Biochemist: A phenylalanine stands out at this site, on a strand that the binder lies alongside. It belongs to our target, a MaoC-like domain-containing protein from Kurthia.

The target sequence is MEWLITRQKVQAFSALSGDDNALHHDATFAQQLGFEQPIAHGMLLMALAEGAWQQHYKVCPTTMRCQFVYPVPIPSVITVRLTKKEIHAYNAEQLVLHVVFEEE

The starting binder, with 72 residues, is MEFPTITIEIRREPDPDRPGHARYTFFDEDGEELAEPVSIPVDASDLEKAKAFRRAIREAFRKLGGVAAAYI

Structural biologist: That phenylalanine is the target's F68. Every structure and binding outcome we discuss is computed, not measured.

Biochemist: Does I10V, in the binder's first strand, make it less effective at binding?

Structural biologist: No, it is predicted to be more effective. Valine is a methylene smaller than isoleucine, yet keeps the contacts with target M46 and M64 and the backbone hydrogen bond to M64. These unchanged contacts don't explain the gain. This candidate becomes the working design.

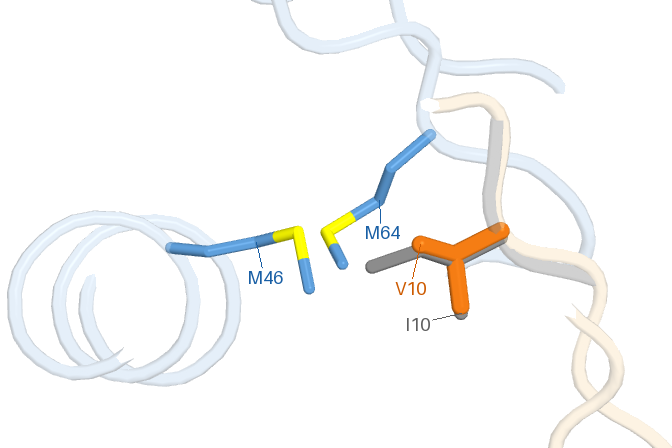
I10V near target M46 and M64, with the old side chain gray, the new one orange and target residues blue. In every panel, a dashed line is a polar contact in that particular model; the description keeps to bonds found in a majority of the models.

Biochemist: Is binding preserved with I6V and I8D, in the same strand?

Structural biologist: No, predicted binding falls sharply. Both isoleucines rest against target F68. V6 still does, but D8 keeps only its backbone hydrogen bond to target C66. A charge beside that aromatic ring is the likelier culprit, though neither substitution is tested alone.

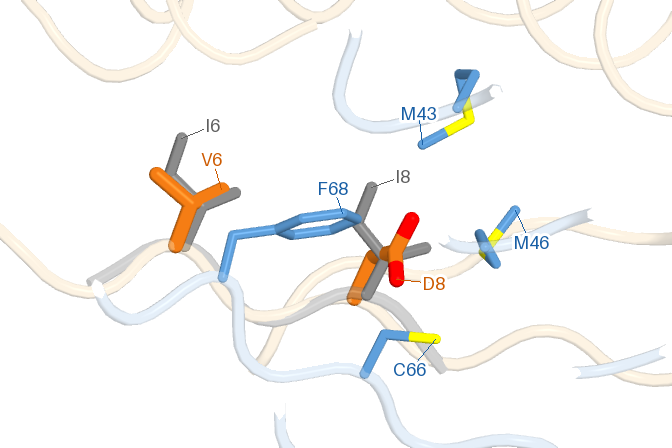
I8D and I6V with target M43, M46, C66 and F68.

Biochemist: How do F26D, in the second strand, and A50F, in the first helix, compare with the working design?

Structural biologist: The pair probably underperforms it. Binder position 26 loses its hydrophobic contact with target M46. At position 50, the bulky ring keeps target F13 but trades L44 for S17 and M43. Lost packing or crowding could be responsible.

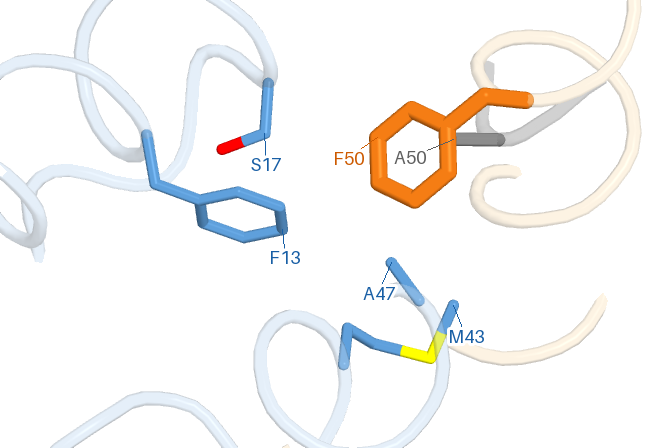
A50F with target F13, S17, M43 and A47, the old binder overlaid on the new pose.

Biochemist: Are E29K, in a loop, and R54W, in the first helix, expected to enhance or reduce affinity?

Structural biologist: Expected to do neither. Binder E29 only grazes target R65, and lysine makes no lasting contact. Tryptophan replaces arginine's salt bridge to target D19 with a hydrogen bond and stays against M43, which may compensate. Neither is kept.

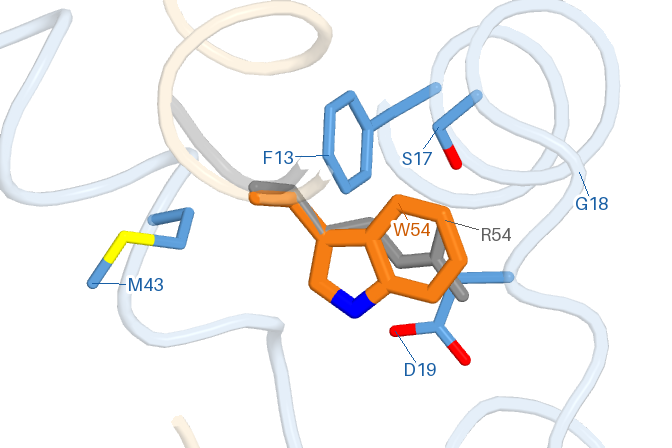
R54W with target F13, S17, G18, D19 and M43.

Biochemist: Do F3Y, in the N-terminal loop, and I6M make the binder less effective?

Structural biologist: No, it is predicted to be about equally effective. Tyrosine retains the ring's contacts with target F35, Y70 and P71, losing V69. Methionine keeps the backbone bond to target F68 without the side-chain contact. The working design stays.

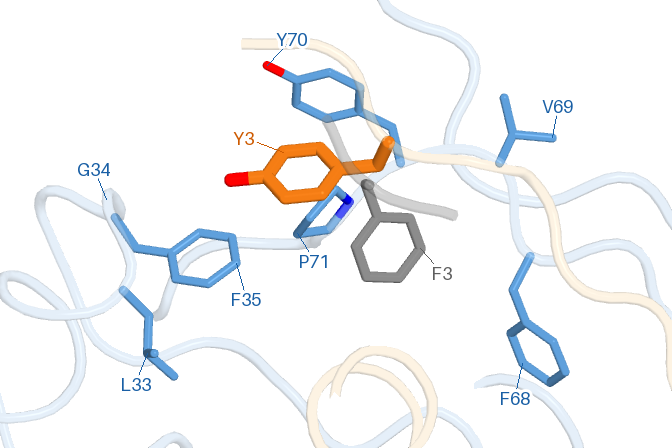
F3Y with target F35, V69, Y70 and P71.

Biochemist: Is binding preserved with I6Y and V10Y?

Structural biologist: Yes, essentially preserved in the prediction. Binder Y6 still leans on target F68. Y10 leaves target M46 and hydrogen-bonds to E50, while binder R12 and Y24 lose their bonds to that glutamate. The exchange may roughly balance, and neither tyrosine is adopted.

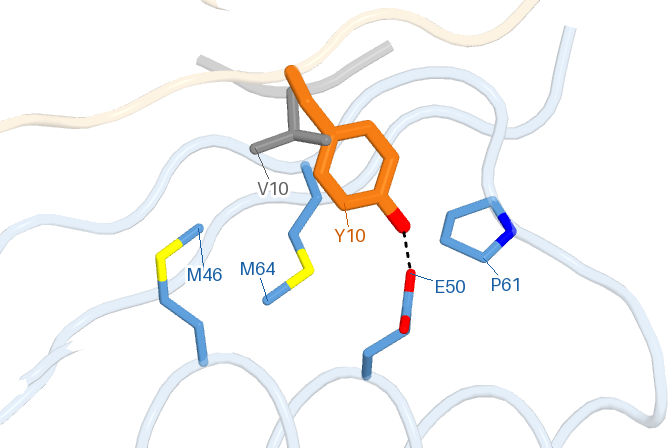
V10Y with target M46, E50, P61 and M64.

Biochemist: How do M1V, at the N-terminus, and I6M compare with the working design?

Structural biologist: They probably match it, so it stays. The binder's first residue shifts from target F35 to G34. M6 this time keeps both the backbone bond and the side-chain contact with target F68, suggesting that a flexible hydrophobic residue can serve here.

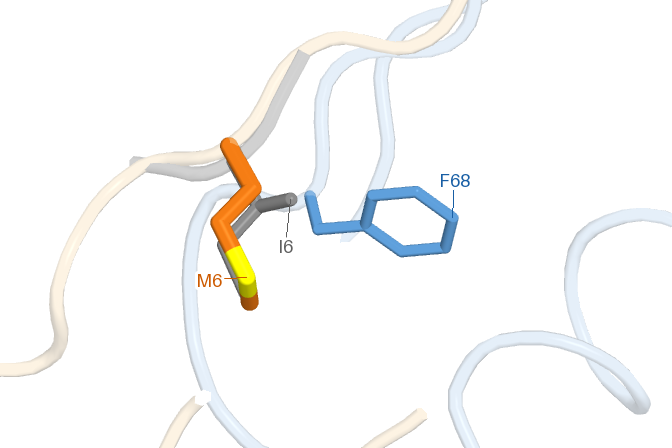
I6M beside target F68.

Biochemist: Is D46F, in the first helix, expected to enhance or reduce affinity?

Structural biologist: Expected to do neither. The aspartate touches target L48, whereas phenylalanine reaches F13 and A47. Binder V10 meanwhile loses its packing with target M46 and M64, perhaps offsetting the new hydrophobic contacts. It isn't kept.

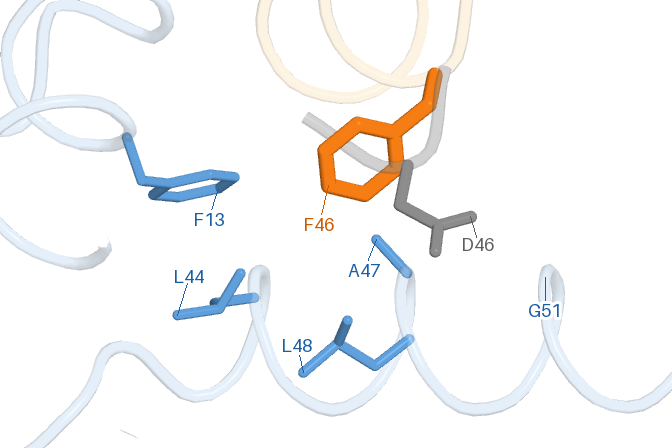
D46F with target F13, L44, A47, L48 and G51.

Biochemist: Does I6D make the binder less effective?

Structural biologist: Yes, it is predicted to be far less effective. Isoleucine supplies both packing and a backbone hydrogen bond to target F68, while aspartate hardly reaches it. Since methionine and tyrosine are tolerated in paired substitutions, I infer that the position needs nonpolar surface more than a particular shape. Aspartate is also a poor strand former.

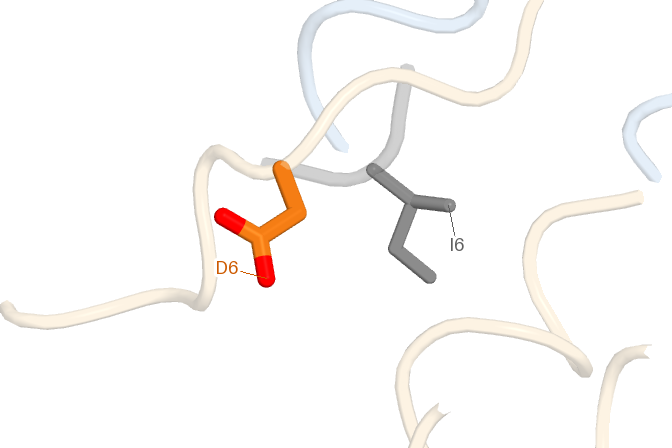
I6D, with the old binder overlaid on the new pose and no target residue near enough to draw.

Biochemist: Is binding preserved with F3D?

Structural biologist: No, predicted binding is reduced. Binder F3 nestles among target F35, V69, Y70 and P71, and aspartate holds none of them. With tyrosine tolerated earlier, this largely nonpolar patch seems to favor a ring over a small charged group.

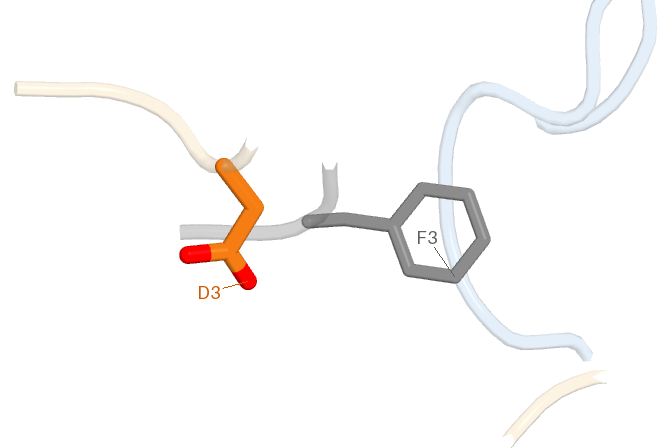
F3D, with the old binder overlaid on the new pose and no target residue close enough to show.

Biochemist: How do L47Y and R54K, both in the first helix, compare with the working design?

Structural biologist: They probably match it. Leucine touches target F13; tyrosine adds A12, L16 and L44, plus a hydrogen bond to the F13 backbone. Lysine loses target F13 but keeps M43 and the D19 salt bridge. The wider contacts bring no clear advantage, and neither is retained.

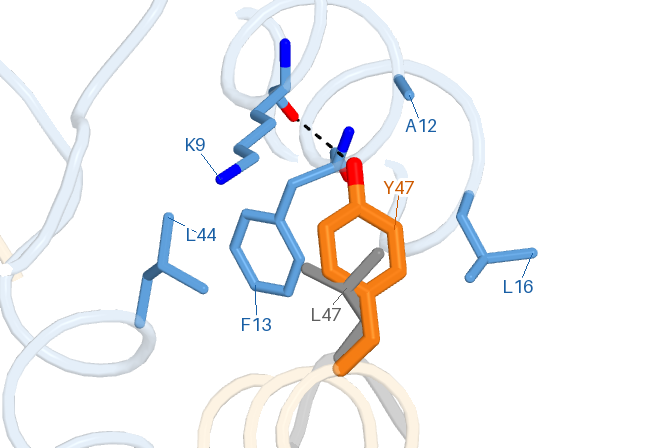
L47Y with target K9, A12, F13, L16 and L44.

Biochemist: Are D46E and K51T, in that same helix, expected to enhance or reduce affinity?

Structural biologist: Expected to do neither. The longer glutamate keeps target L48 and adds a salt bridge to K9. Threonine still touches target L16 and S17 but loses lysine's hydrogen bond to the L16 backbone. Gain and loss may cancel, and the working design stands.

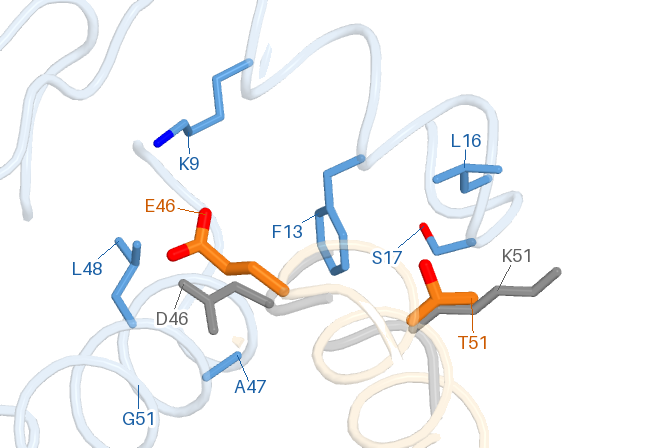
K51T and D46E with target K9, F13, L16, S17 and L48.

Biochemist: Do M1R and I72L, at the binder's two ends, make it less effective?

Structural biologist: No, it is predicted to be more effective. Arginine gives up methionine's contact with target F35. Leucine keeps the packing and backbone bond to target M43, adds a backbone bond to G42, and touches G42 and F68. Binder R54 also gains a salt bridge to target D20. A better-seated C-terminus is plausible, but neither substitution is isolated. Both enter the working design.

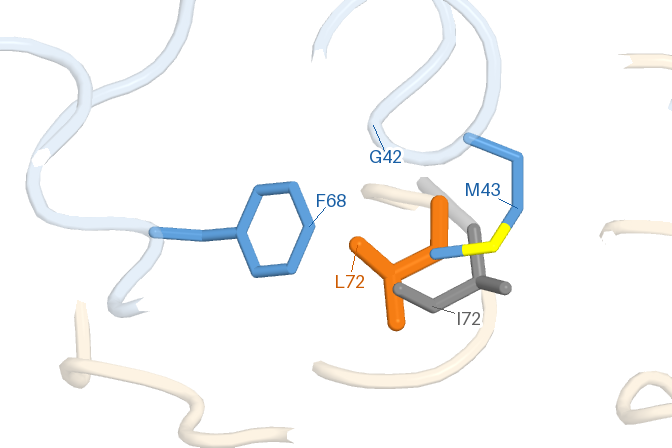
I72L with target G42, M43 and F68.

Biochemist: Is binding preserved with K49R, in the first helix, and L72V?

Structural biologist: Yes, essentially preserved in the model. Arginine keeps lysine's salt bridge to target E50 and adds a hydrogen bond to the A47 backbone. The shorter valine retains only the backbone bond to target G42, so leucine's packing appears dispensable here. The pair isn't adopted.

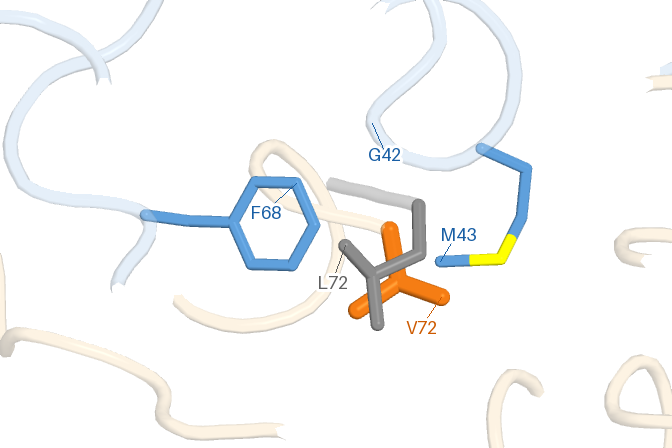
L72V with target G42, M43 and F68.

Biochemist: How does K49R alone compare with the working design?

Structural biologist: It probably matches it. Arginine again bridges to target E50 and bonds to the A47 backbone, while binder R54 loses its hydrogen bond to the target D19 backbone. Either positive residue seems to suit the glutamate, and the working design keeps lysine.

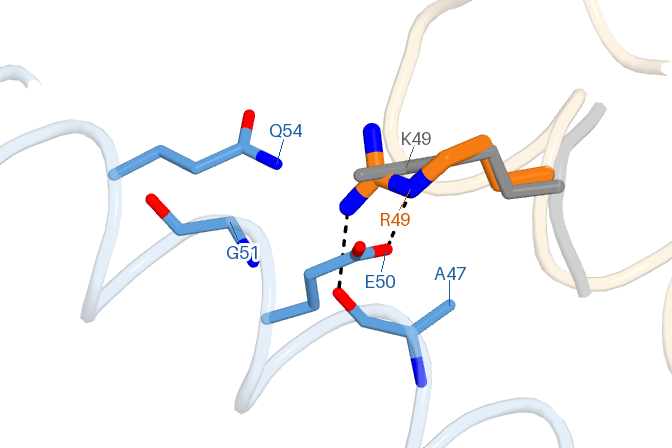
K49R with target A47, E50, G51 and Q54.

Biochemist: Is E9N, in the first strand, together with K49R expected to enhance or reduce affinity?

Structural biologist: Expected to enhance it. Binder E9 touches target T63 and forms a salt bridge with R65; asparagine simply hydrogen-bonds to R65. Binder R49 again engages target A47 and E50. Because K49R alone changes little, E9N probably contributes, alone or in combination, although the contacts don't show why. Both join the working design.

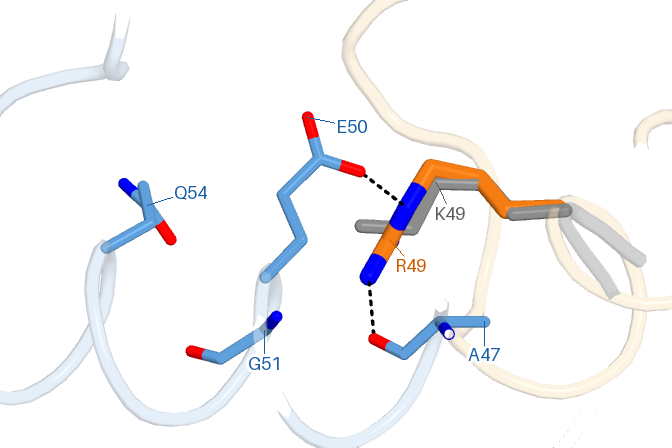
K49R, made alongside E9N, with target A47, E50, G51 and Q54.

Biochemist: Do F53Y, in the first helix, and Y71I, in the second, make the binder less effective?

Structural biologist: No, it is predicted to be about equally effective. Binder Y53 keeps target M43, M46 and A47, and its hydroxyl adds a hydrogen bond to E50. I71 retains the backbone bond to target G42 but loses tyrosine's packing with I39, G42, F68 and P71. The effects may offset each other, and neither is kept.

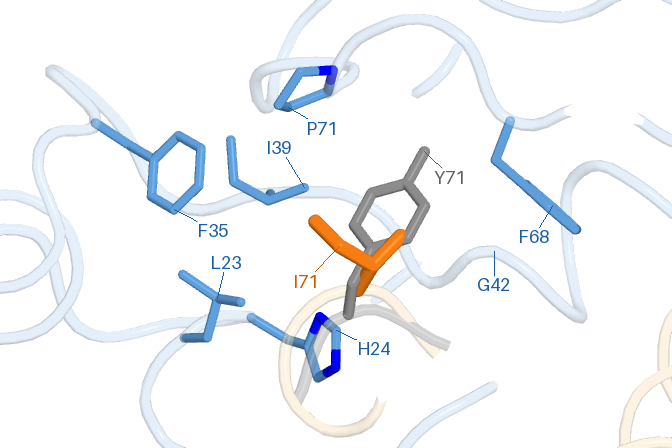
Y71I with target L23, H24, F35, I39, G42, F68 and P71.

Biochemist: Which design comes out best overall?

Structural biologist: The one carrying M1R, E9N, I10V, K49R and I72L. It is predicted to bind far better than the start, with a confidently modelled interface.

Its sequence is REFPTITINVRREPDPDRPGHARYTFFDEDGEELAEPVSIPVDASDLERAKAFRRAIREAFRKLGGVAAAYL

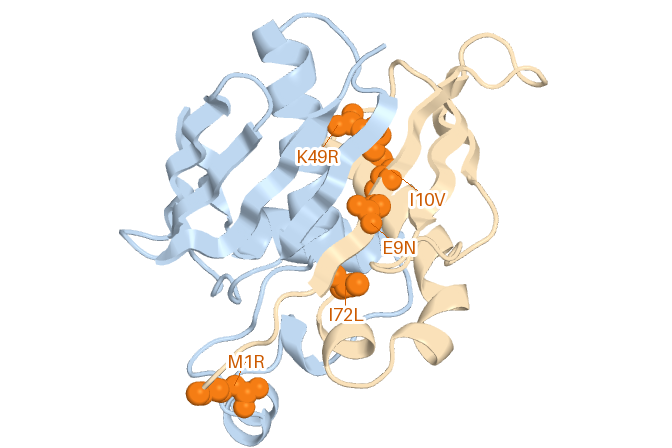
The final complex, with the target pale blue, the binder pale orange and side chains that differ from the start as orange spheres.

Biochemist: So what does this target want from a binder?

Structural biologist: The predictions favor a strand whose positions 6, 8, 10 and 12 pair by backbone hydrogen bonds with target F68, C66, M64 and T62. They favor nonpolar side chains at binder positions 6 and 8, valine over isoleucine at 10, asparagine at 9 alongside R49, and an aromatic ring at 3.

In the best model, binder F26, F53 and I57 cover the target's M43 and M46 patch, while L47 and A50 meet target F13. Binder R12 and R49 pair with target E50, and R54 and R58 with target D20 and D19. Binder Y71 and L72 hold the backbone of target G42 and M43.

The predictions argue against aspartate at binder positions 3 and 6, probably also at 8, and against combining F26D with A50F. Extra contacts alone often leave predicted binding unchanged.